# Mutating a minibinder against a Cytophagia nucleotidyltransferase

A tryptophan on one of the target's strands marks this binding site, which also includes other aromatic rings and several acidic side chains. The target is a nucleotidyltransferase from Cytophagia, and the binder is a helical miniprotein of 63 residues. All structures and binding outcomes here are computed predictions, with no measurements behind them.

Target sequence: MEEEYLNLLRHFHAAGVEYVVVGGYAVIAHGFPRTTGYLDLLVRPSVANAQRVVKALGQFGYTRGEFEEADFVTVPNFISFNTKGVWIDLLTELQGVGFDEAFSTGLELVFDNVPVRYIGLTALRAAKQASGRPQDLRDLENLPS

Starting binder sequence: REISYEDFKEGISIQAKRGLGLDFSDEEVEELVQEYLKKNGLENSPLTARDFYNLSQEVKKRF

A model of the two together, with the target as the first chain:
């Protein structure tokens, strides 16, 4: 995982942001090594969590109103940004899977003392099935049952 | 924080491919970005994550 991603996730952890890693990095975490170009984070779309997300992004370096609380309570929403050449996506909705299911059935890995929460395999498969894009179908073929 | 012009263009291309299945040429992306800058009076301003979100939304709506 890129160092800049861990830097963001360190700030999210410190601010108490409720999130789950989904998408390509979750596929890798579940045992299908493939390339991916983004870190995809599903965030809980509550007022309290939106405040924590904006606070964490401010501490990470976004201090000029680039992100607003409304961005993270609006469902669906998809917010992308580039930091030091890498792309991060923040989502308020995942097709086929609610936040509570993605979060409560997830798993936690630790990188450089940063706990990182990933979507669980069953929820990941459900999301890929619901989305149904060509890469999603390829991921389903290669993920454990 | 600010996004480089090249990263901004790359991002619009990526979003169009991921979200719409569209393979914009470099020239098409350039036109979209320049149209956005002119429309919003941003030709001499740094590009931000807010600008990227706004153009991404316009592209999804338009295409």
């Amino acid at each position: 995982m890129e160092e800049e991603y861990l830097n963001l996730l360190r700030h999210f952890h410190a601010a108490g942001v409720e999130y789950v890693v989904v998408g390509g990095y979750a596929v890798i975490a579940h045992g299908f090594p493939r390339t991916t170009g983004y870190l995809d984070l599903l965030v809980r779309p509550s007022v309290a969590n939106a405040q924590r997300v904006v606070k964490a992004l401010g501490q990470f370096g976004y201090t000029r109103g680039e992100f607003e609380e409304a961005d993270f309570v609006t469902v669906p929403n998809f917010i992308s940004f580039n930091t030091k050449g890498v792309w991060i996506d923040l989502l308020t909705e995942l097709q086929g899977v609610g936040f509570d299911e993605a979060f409560s059935t997830g798993l936690e890995l630790v990188f450089d003392n940063v706990p990182v929460r990933y979507i669980g395999l069953t929820a990941l498969r459900a999301a890929k099935q619901a989305s149904g894009r060509p890469q999603d179908l390829r991921d389903l073929e290669n993920l454990p049952s | 924080r600010e996004i480089s012009y090249e990263d901004f263009k790359e991002g619009i291309s990526i979003q169009a491919k991921r979200g719409l299945g569209l393979d914009f040429s470099d020239e098409e992306v350039e036109e979209l970005v320049q149209e956005y800058l002119k429309k919003n009076g941003l030709e001499n301003s740094p590009l931000t994550a807010r600008d990227f979100y706004n153009l991404s939304q316009e592209v999804k709506k338009r295409f």

1. The binder's Arg1, in the opening loop, forms a salt bridge with the target's Glu4, rests against Phe60 and Tyr62, and hydrogen-bonds to Thr83 and the Phe60 backbone. Is binding better after mutating arginine 1 to methionine, or not? It is predicted to be worse, so the starting design stays. Met1 lies against the target's Phe60, Gly61 and Tyr62, but arginine's polar side-chain links are gone, which probably explains the loss.

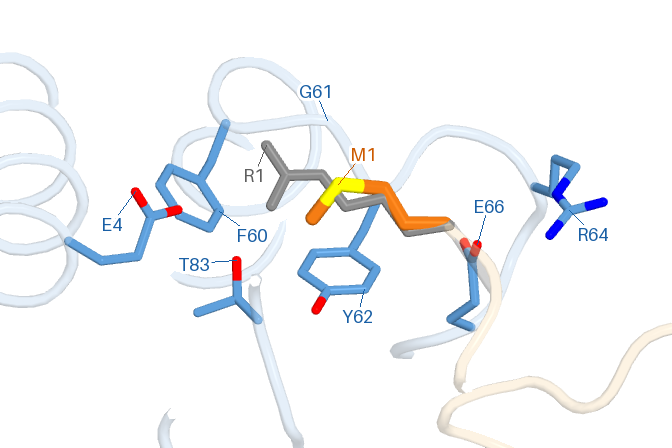
Arginine 1 to methionine, with the old side chain gray, the new one orange, and target residues including Glu4, Phe60 and Tyr62 blue. Each close-up shows one of several predicted models, with close polar atoms joined by dashes; the text goes by what most predictions agree on, which may be fewer bonds.

2. This mutant changes isoleucine 14 to methionine and glycine 19 to histidine, both in helix 1. Ile14 touches the target's Tyr38, while Gly19 has no lasting contact. Which binds more tightly, the mutant or the starting design? The mutant does, by prediction, and both mutations carry forward. Met14 reaches the target's Trp87 as well as Tyr38, and His19 meets Phe78 and hydrogen-bonds to Asp89. Either mutation could help by covering more of the target's strands.

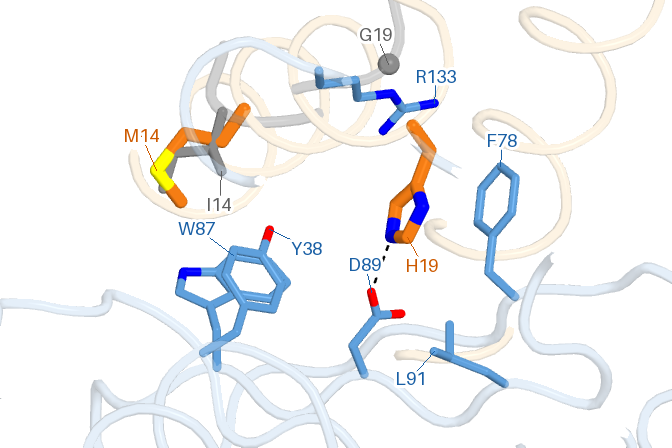
Isoleucine 14 to methionine and glycine 19 to histidine, with the target's Tyr38, Phe78, Trp87 and Asp89.

3. Arginine 1 to threonine replaces the partner of the target's Glu4, and glycine 11 to valine alters a helix 1 position that only grazes the target's Tyr38 and Trp87. Does affinity go up or down? Predicted affinity falls far below that of the best design so far, and the pair is dropped. The mutant cannot be placed reliably on the target, so no contacts are available to explain the result.

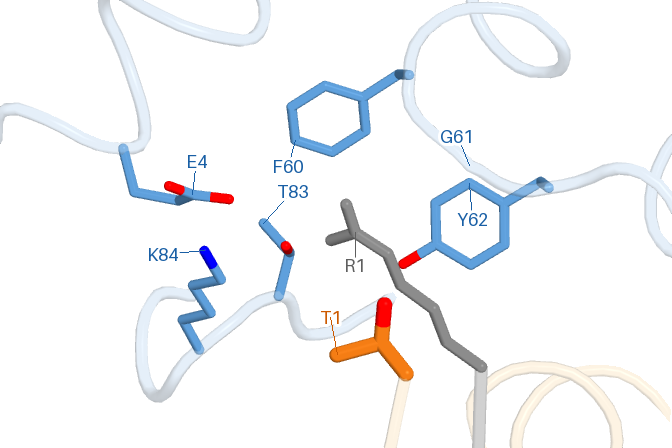
Arginine 1 to threonine, with the target's Glu4, Phe60, Tyr62 and Thr83.

4. Arginine 1 to alanine trims the side chain that reaches the target's Glu4, Phe60, Tyr62 and Thr83 to a methyl group. Is binding better? No, it is computed to be worse, and Arg1 stays. Ala1 only brushes the target's Tyr62, and the binder's Gln57 loses its hydrogen bond to the target's Asn77. Alanine seemingly replaces neither arginine's packing nor its polar links.

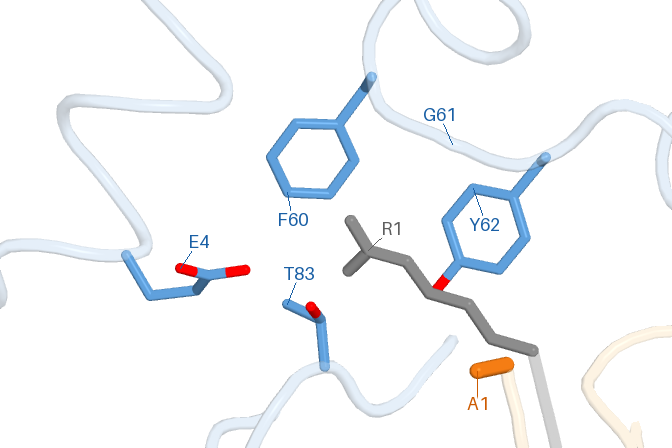
Arginine 1 to alanine, with the target's Glu4, Phe60 and Tyr62.

5. Arginine 1 to isoleucine puts a branched hydrocarbon in place of the side chain bonded to the target's Glu4 and Thr83. Which binds more tightly, this mutant or the best design so far? The best design so far is predicted to, and is kept. Ile1 sits against the target's Gly61 and Tyr62. As with methionine, nonpolar contact appears to be a poor trade for charge and hydrogen bonding.

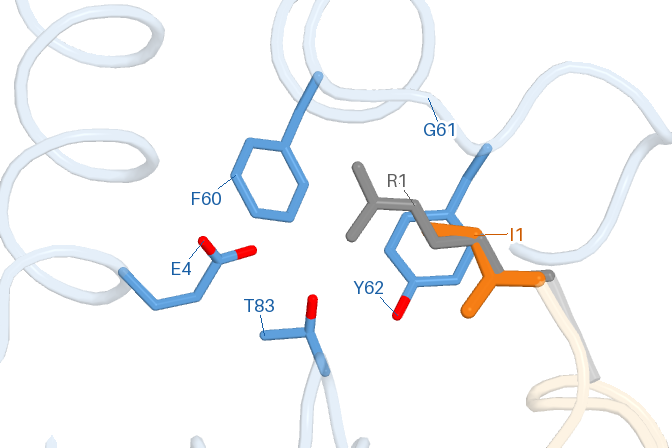
Arginine 1 to isoleucine, with the target's Glu4, Gly61 and Tyr62.

6. In helix 1, the binder's Gln15 leans on the target's Phe78 and hydrogen-bonds to Ser80. Does glutamine 15 to asparagine push affinity up or down? Up, in the prediction, making this the best design so far. Asn15 gives up the target's Phe78 but hydrogen-bonds to both Ser80 and Tyr38. The added link to the Tyr38 loop may be what favors the shorter amide.

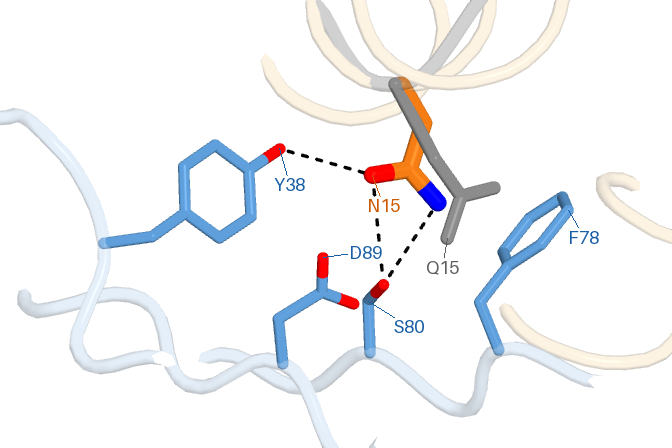
Glutamine 15 to asparagine, with the target's Tyr38, Phe78 and Ser80.

7. Arginine 1 to methionine now comes with histidine 19 to arginine. Arg1 pairs with the target's Glu4, while His19 contacts its Phe78 and Asp89. Is binding better, or not? It is predicted to be about the same, and neither mutation is kept. Met1 again lacks the salt bridge, and Arg19 still touches the target's Phe78 but loses Asp89 and sits near the like-charged Arg133. These contacts do not explain why the mutant holds level.

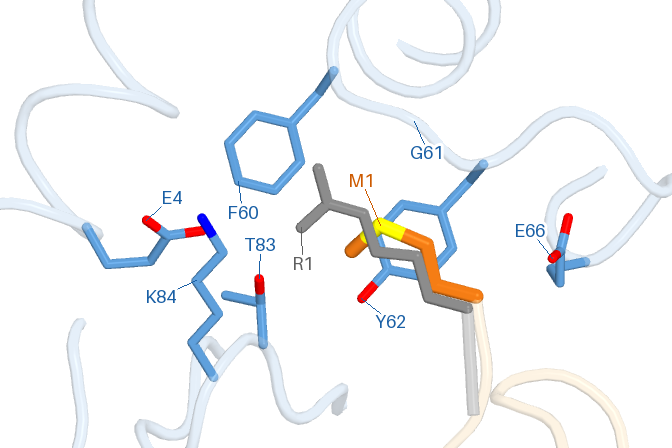
Arginine 1 to methionine, with the target's Glu4, Phe60, Gly61 and Tyr62.

8. This mutant combines isoleucine 3 to valine, in the opening loop, with phenylalanine 52 to tyrosine, in helix 3. Ile3 rests on the target's Asn82 and Trp87, and Phe52 on its Ser80 and Trp87. Does the mutant or the best design so far bind more tightly? The best design so far, by a wide predicted margin, so it stays. Val3 has no lasting contact, while Tyr52 keeps phenylalanine's partners. Lost loop packing or a poorly accommodated hydroxyl could be responsible.

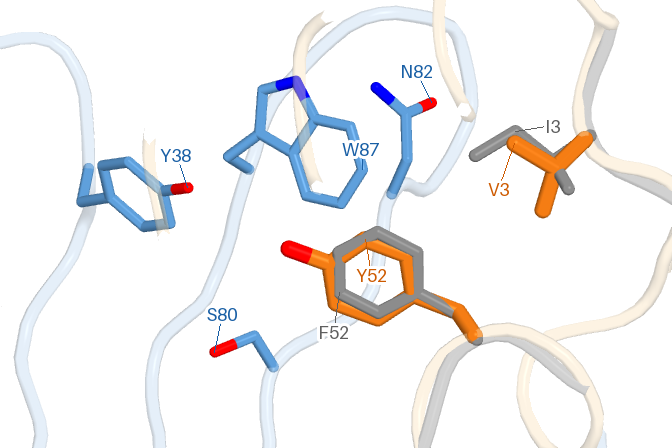
Isoleucine 3 to valine and phenylalanine 52 to tyrosine, with the target's Ser80, Asn82 and Trp87.

9. Histidine 19 to arginine is paired with alanine 49 to serine. His19 contacts the target's Phe78 and Asp89, and Ala49, in helix 3, nestles against the target's Glu66 and Phe67. Does affinity rise or fall? Computed affinity falls steeply, and both are discarded. Arg19 trades Asp89 for a salt bridge with the target's Asp40, and Ser49 touches only Phe67. Since Arg19 also appears in a mutant that holds level, the polar serine is a suspect, though it is not tested alone.

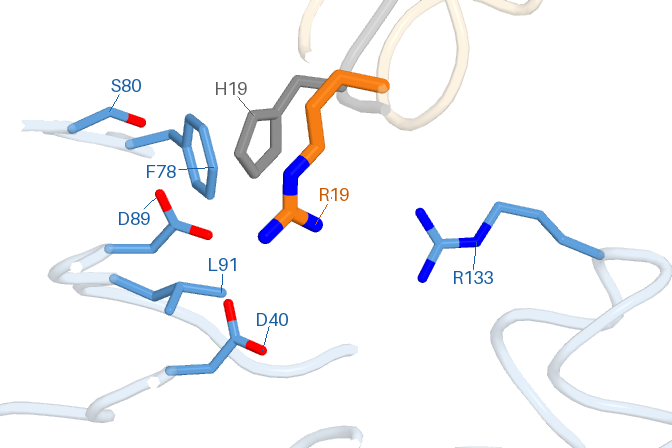
Histidine 19 to arginine, with the target's Asp40, Phe78 and Asp89.

10. The binder's Asn15 bonds to the target's Tyr38 and Ser80. Its Arg50, in helix 3, forms a salt bridge with the target's Asp71, lies along Glu66 and Glu68, and bonds to the Glu66 backbone. Is binding better after asparagine 15 to serine and arginine 50 to alanine? No, it is predicted to be far worse, and neither carries forward. Ser15 holds only Ser80, and Ala50 scarcely reaches Glu66. Removing a positive charge from this acidic patch is plausibly costly, but the lost Tyr38 bond may matter too.

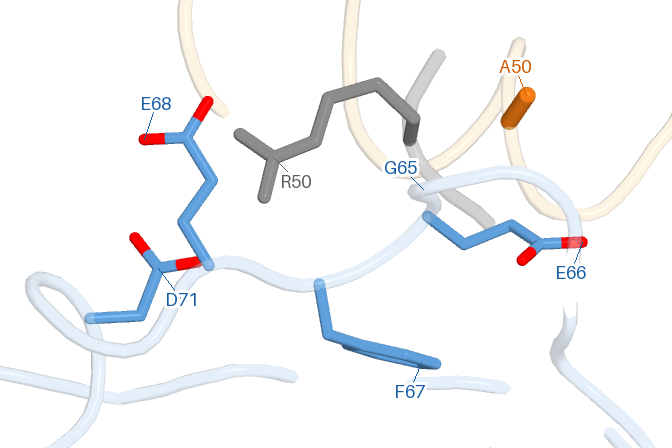
Arginine 50 to alanine, with the target's Glu66, Glu68 and Asp71.

11. This mutant changes asparagine 15 to methionine and arginine 18 to lysine, in helix 1. Asn15 bonds to the target's Tyr38 and Ser80, while Arg18 lies on Tyr38 and forms salt bridges with the target's Asp40 and Asp89. Which binds more tightly, the mutant or the best design so far? The mutant is predicted to, and both mutations are kept. Lys18 preserves the salt bridges, while Met15 presses on the target's Phe78 and bonds to Tyr38 through its own backbone. Nonpolar packing on Phe78 may help, although the mutations' effects cannot be separated.

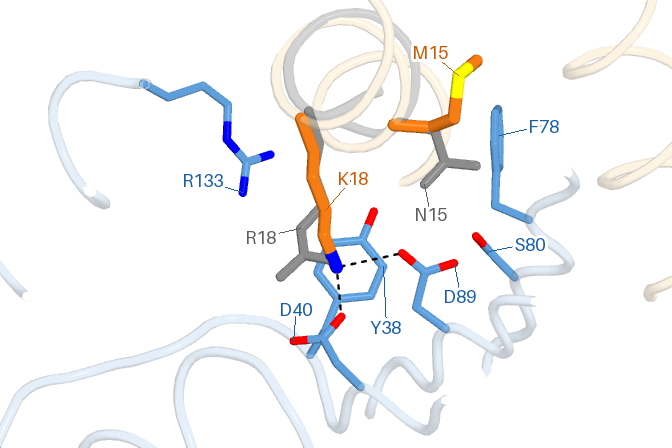
Asparagine 15 to methionine and arginine 18 to lysine, with the target's Tyr38, Asp40, Phe78 and Asp89.

12. The binder's Arg1 bonds to the target's Glu4, Phe60 and Thr83, and its Gly11 skims the target's Tyr38 and Trp87. Do arginine 1 to lysine and glycine 11 to tyrosine move affinity up or down? Far down, by prediction, and both are dropped. No dependable bound arrangement emerges. Both mutants that enlarge Gly11 behave this way, unlike those changing Arg1 alone, which suggests crowding at position 11 without proving it.

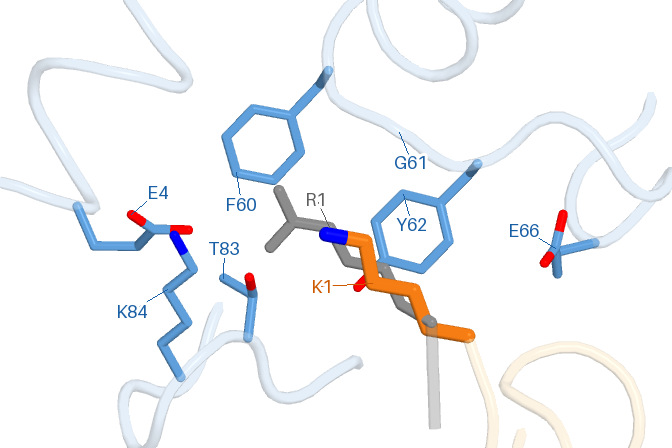
Arginine 1 to lysine, with the target's Glu4, Phe60 and Thr83.

13. In the best design so far, Glu10 of helix 1 has no persistent target contact. Is binding better after glutamate 10 to glutamine, or not? Predicted binding is essentially unchanged, so glutamate stays. Gln10 only brushes the target's Trp87, and charge at this peripheral position seems to matter little.

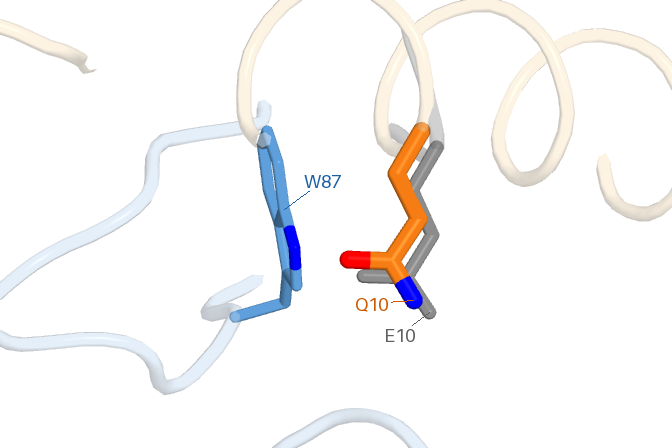
Glutamate 10 to glutamine, with the target's Trp87.

14. Glutamate 30 to lysine alters a helix 2 residue with no lasting target contact, and glutamine 57 to arginine alters a helix 3 residue that hydrogen-bonds to the target's Asn77. Which binds more tightly, this mutant or the best design so far? The best design so far is predicted to bind much more tightly, and stays. Neither new residue engages the target, and the binder's Met15 loses its backbone bond to the target's Tyr38. Position 57 is the likelier cause, given its place at the interface.

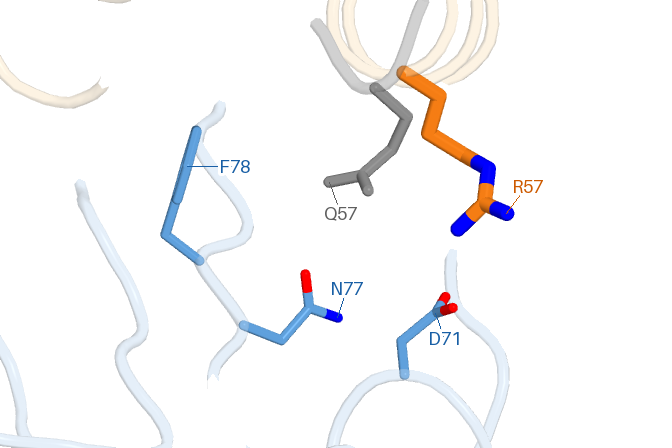
Glutamine 57 to arginine, with the target's Asp71, Asn77 and Phe78.

15. Glutamine 57 to lysine changes only that partner of the target's Asn77. Does affinity go up or down? Modelled affinity drops sharply, so Gln57 remains. Lys57 finds no stable partner, and the binder's Met14 and Met15 lose their links to the target's Trp87 and Tyr38, respectively. Mutant 7 loses the Asn77 bond yet holds level, so a positive side chain here may do further harm by unsettling the wider interface.

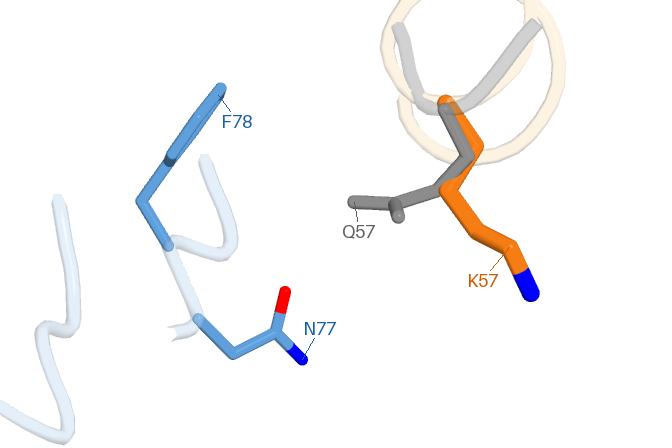
Glutamine 57 to lysine, with the target's Asn77 and Phe78.

16. The binder's Met14 spans the target's Tyr38 and Trp87, and its Lys60, in helix 3, rests on the target's Phe78. Is binding better after methionine 14 to leucine and lysine 60 to valine? No, the designs look equivalent in the prediction, and the pair is not adopted. Leu14 touches only Tyr38, while Val60 still meets Phe78. Both positions may tolerate other aliphatic side chains, unless opposing effects cancel.

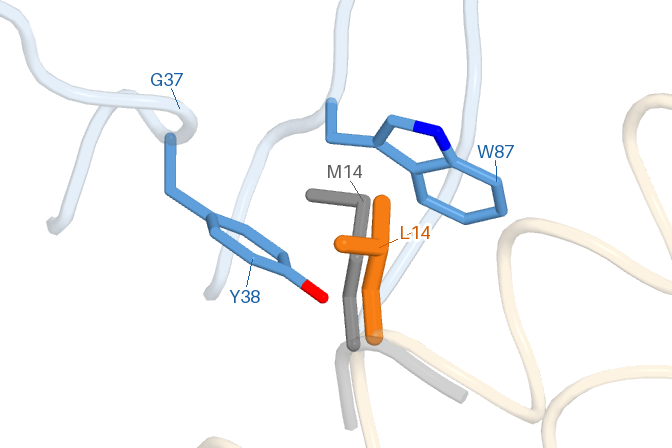
Methionine 14 to leucine, with the target's Gly37, Tyr38 and Trp87.

The best design overall is mutant 11, which differs from the start by isoleucine 14 to methionine, glutamine 15 to methionine, arginine 18 to lysine and glycine 19 to histidine. It is predicted to bind far better than the starting design, and its interface is modelled with confidence.

Final binder sequence: REISYEDFKEGISMMAKKHLGLDFSDEEVEELVQEYLKKNGLENSPLTARDFYNLSQEVKKRF

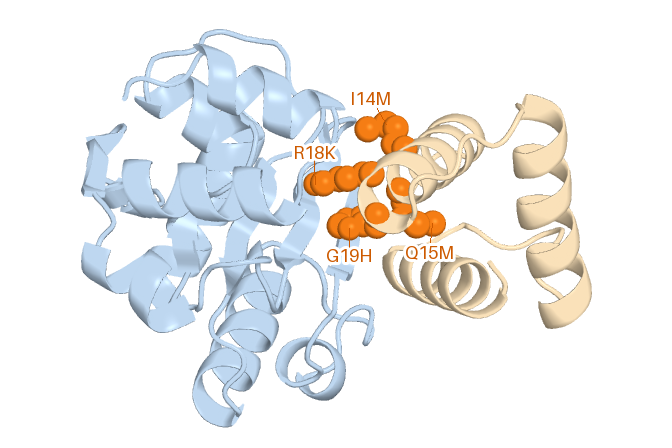
The whole final complex, with the target pale blue, the binder pale orange, and side chains that differ from the start as orange spheres.

The predictions favor a binder that meets the target's acidic groups with well-placed positive charges: arginine at position 1 for Glu4, lysine or arginine at 18 for Asp40 and Asp89, and arginine at 50 for Asp71. Over the target's Tyr38, Phe78 and Trp87, they favor nonpolar side chains at binder positions 14 and 15, with a histidine at 19 that also bonds to Asp89. They also favor keeping the binder's Ile3 and Phe52 for packing, Ala49 against the target's Phe67, and the neutral Gln57 bonded to Asn77, a target residue that the binder's untested Tyr53 also holds.

The clearest predicted liabilities are a nonpolar residue at position 1 and lysine at 57. Enlarging Gly11, shortening Arg50 and placing arginine at 57 also look unwise, though these warnings, like most of the preferences above, rest on mutations made in pairs.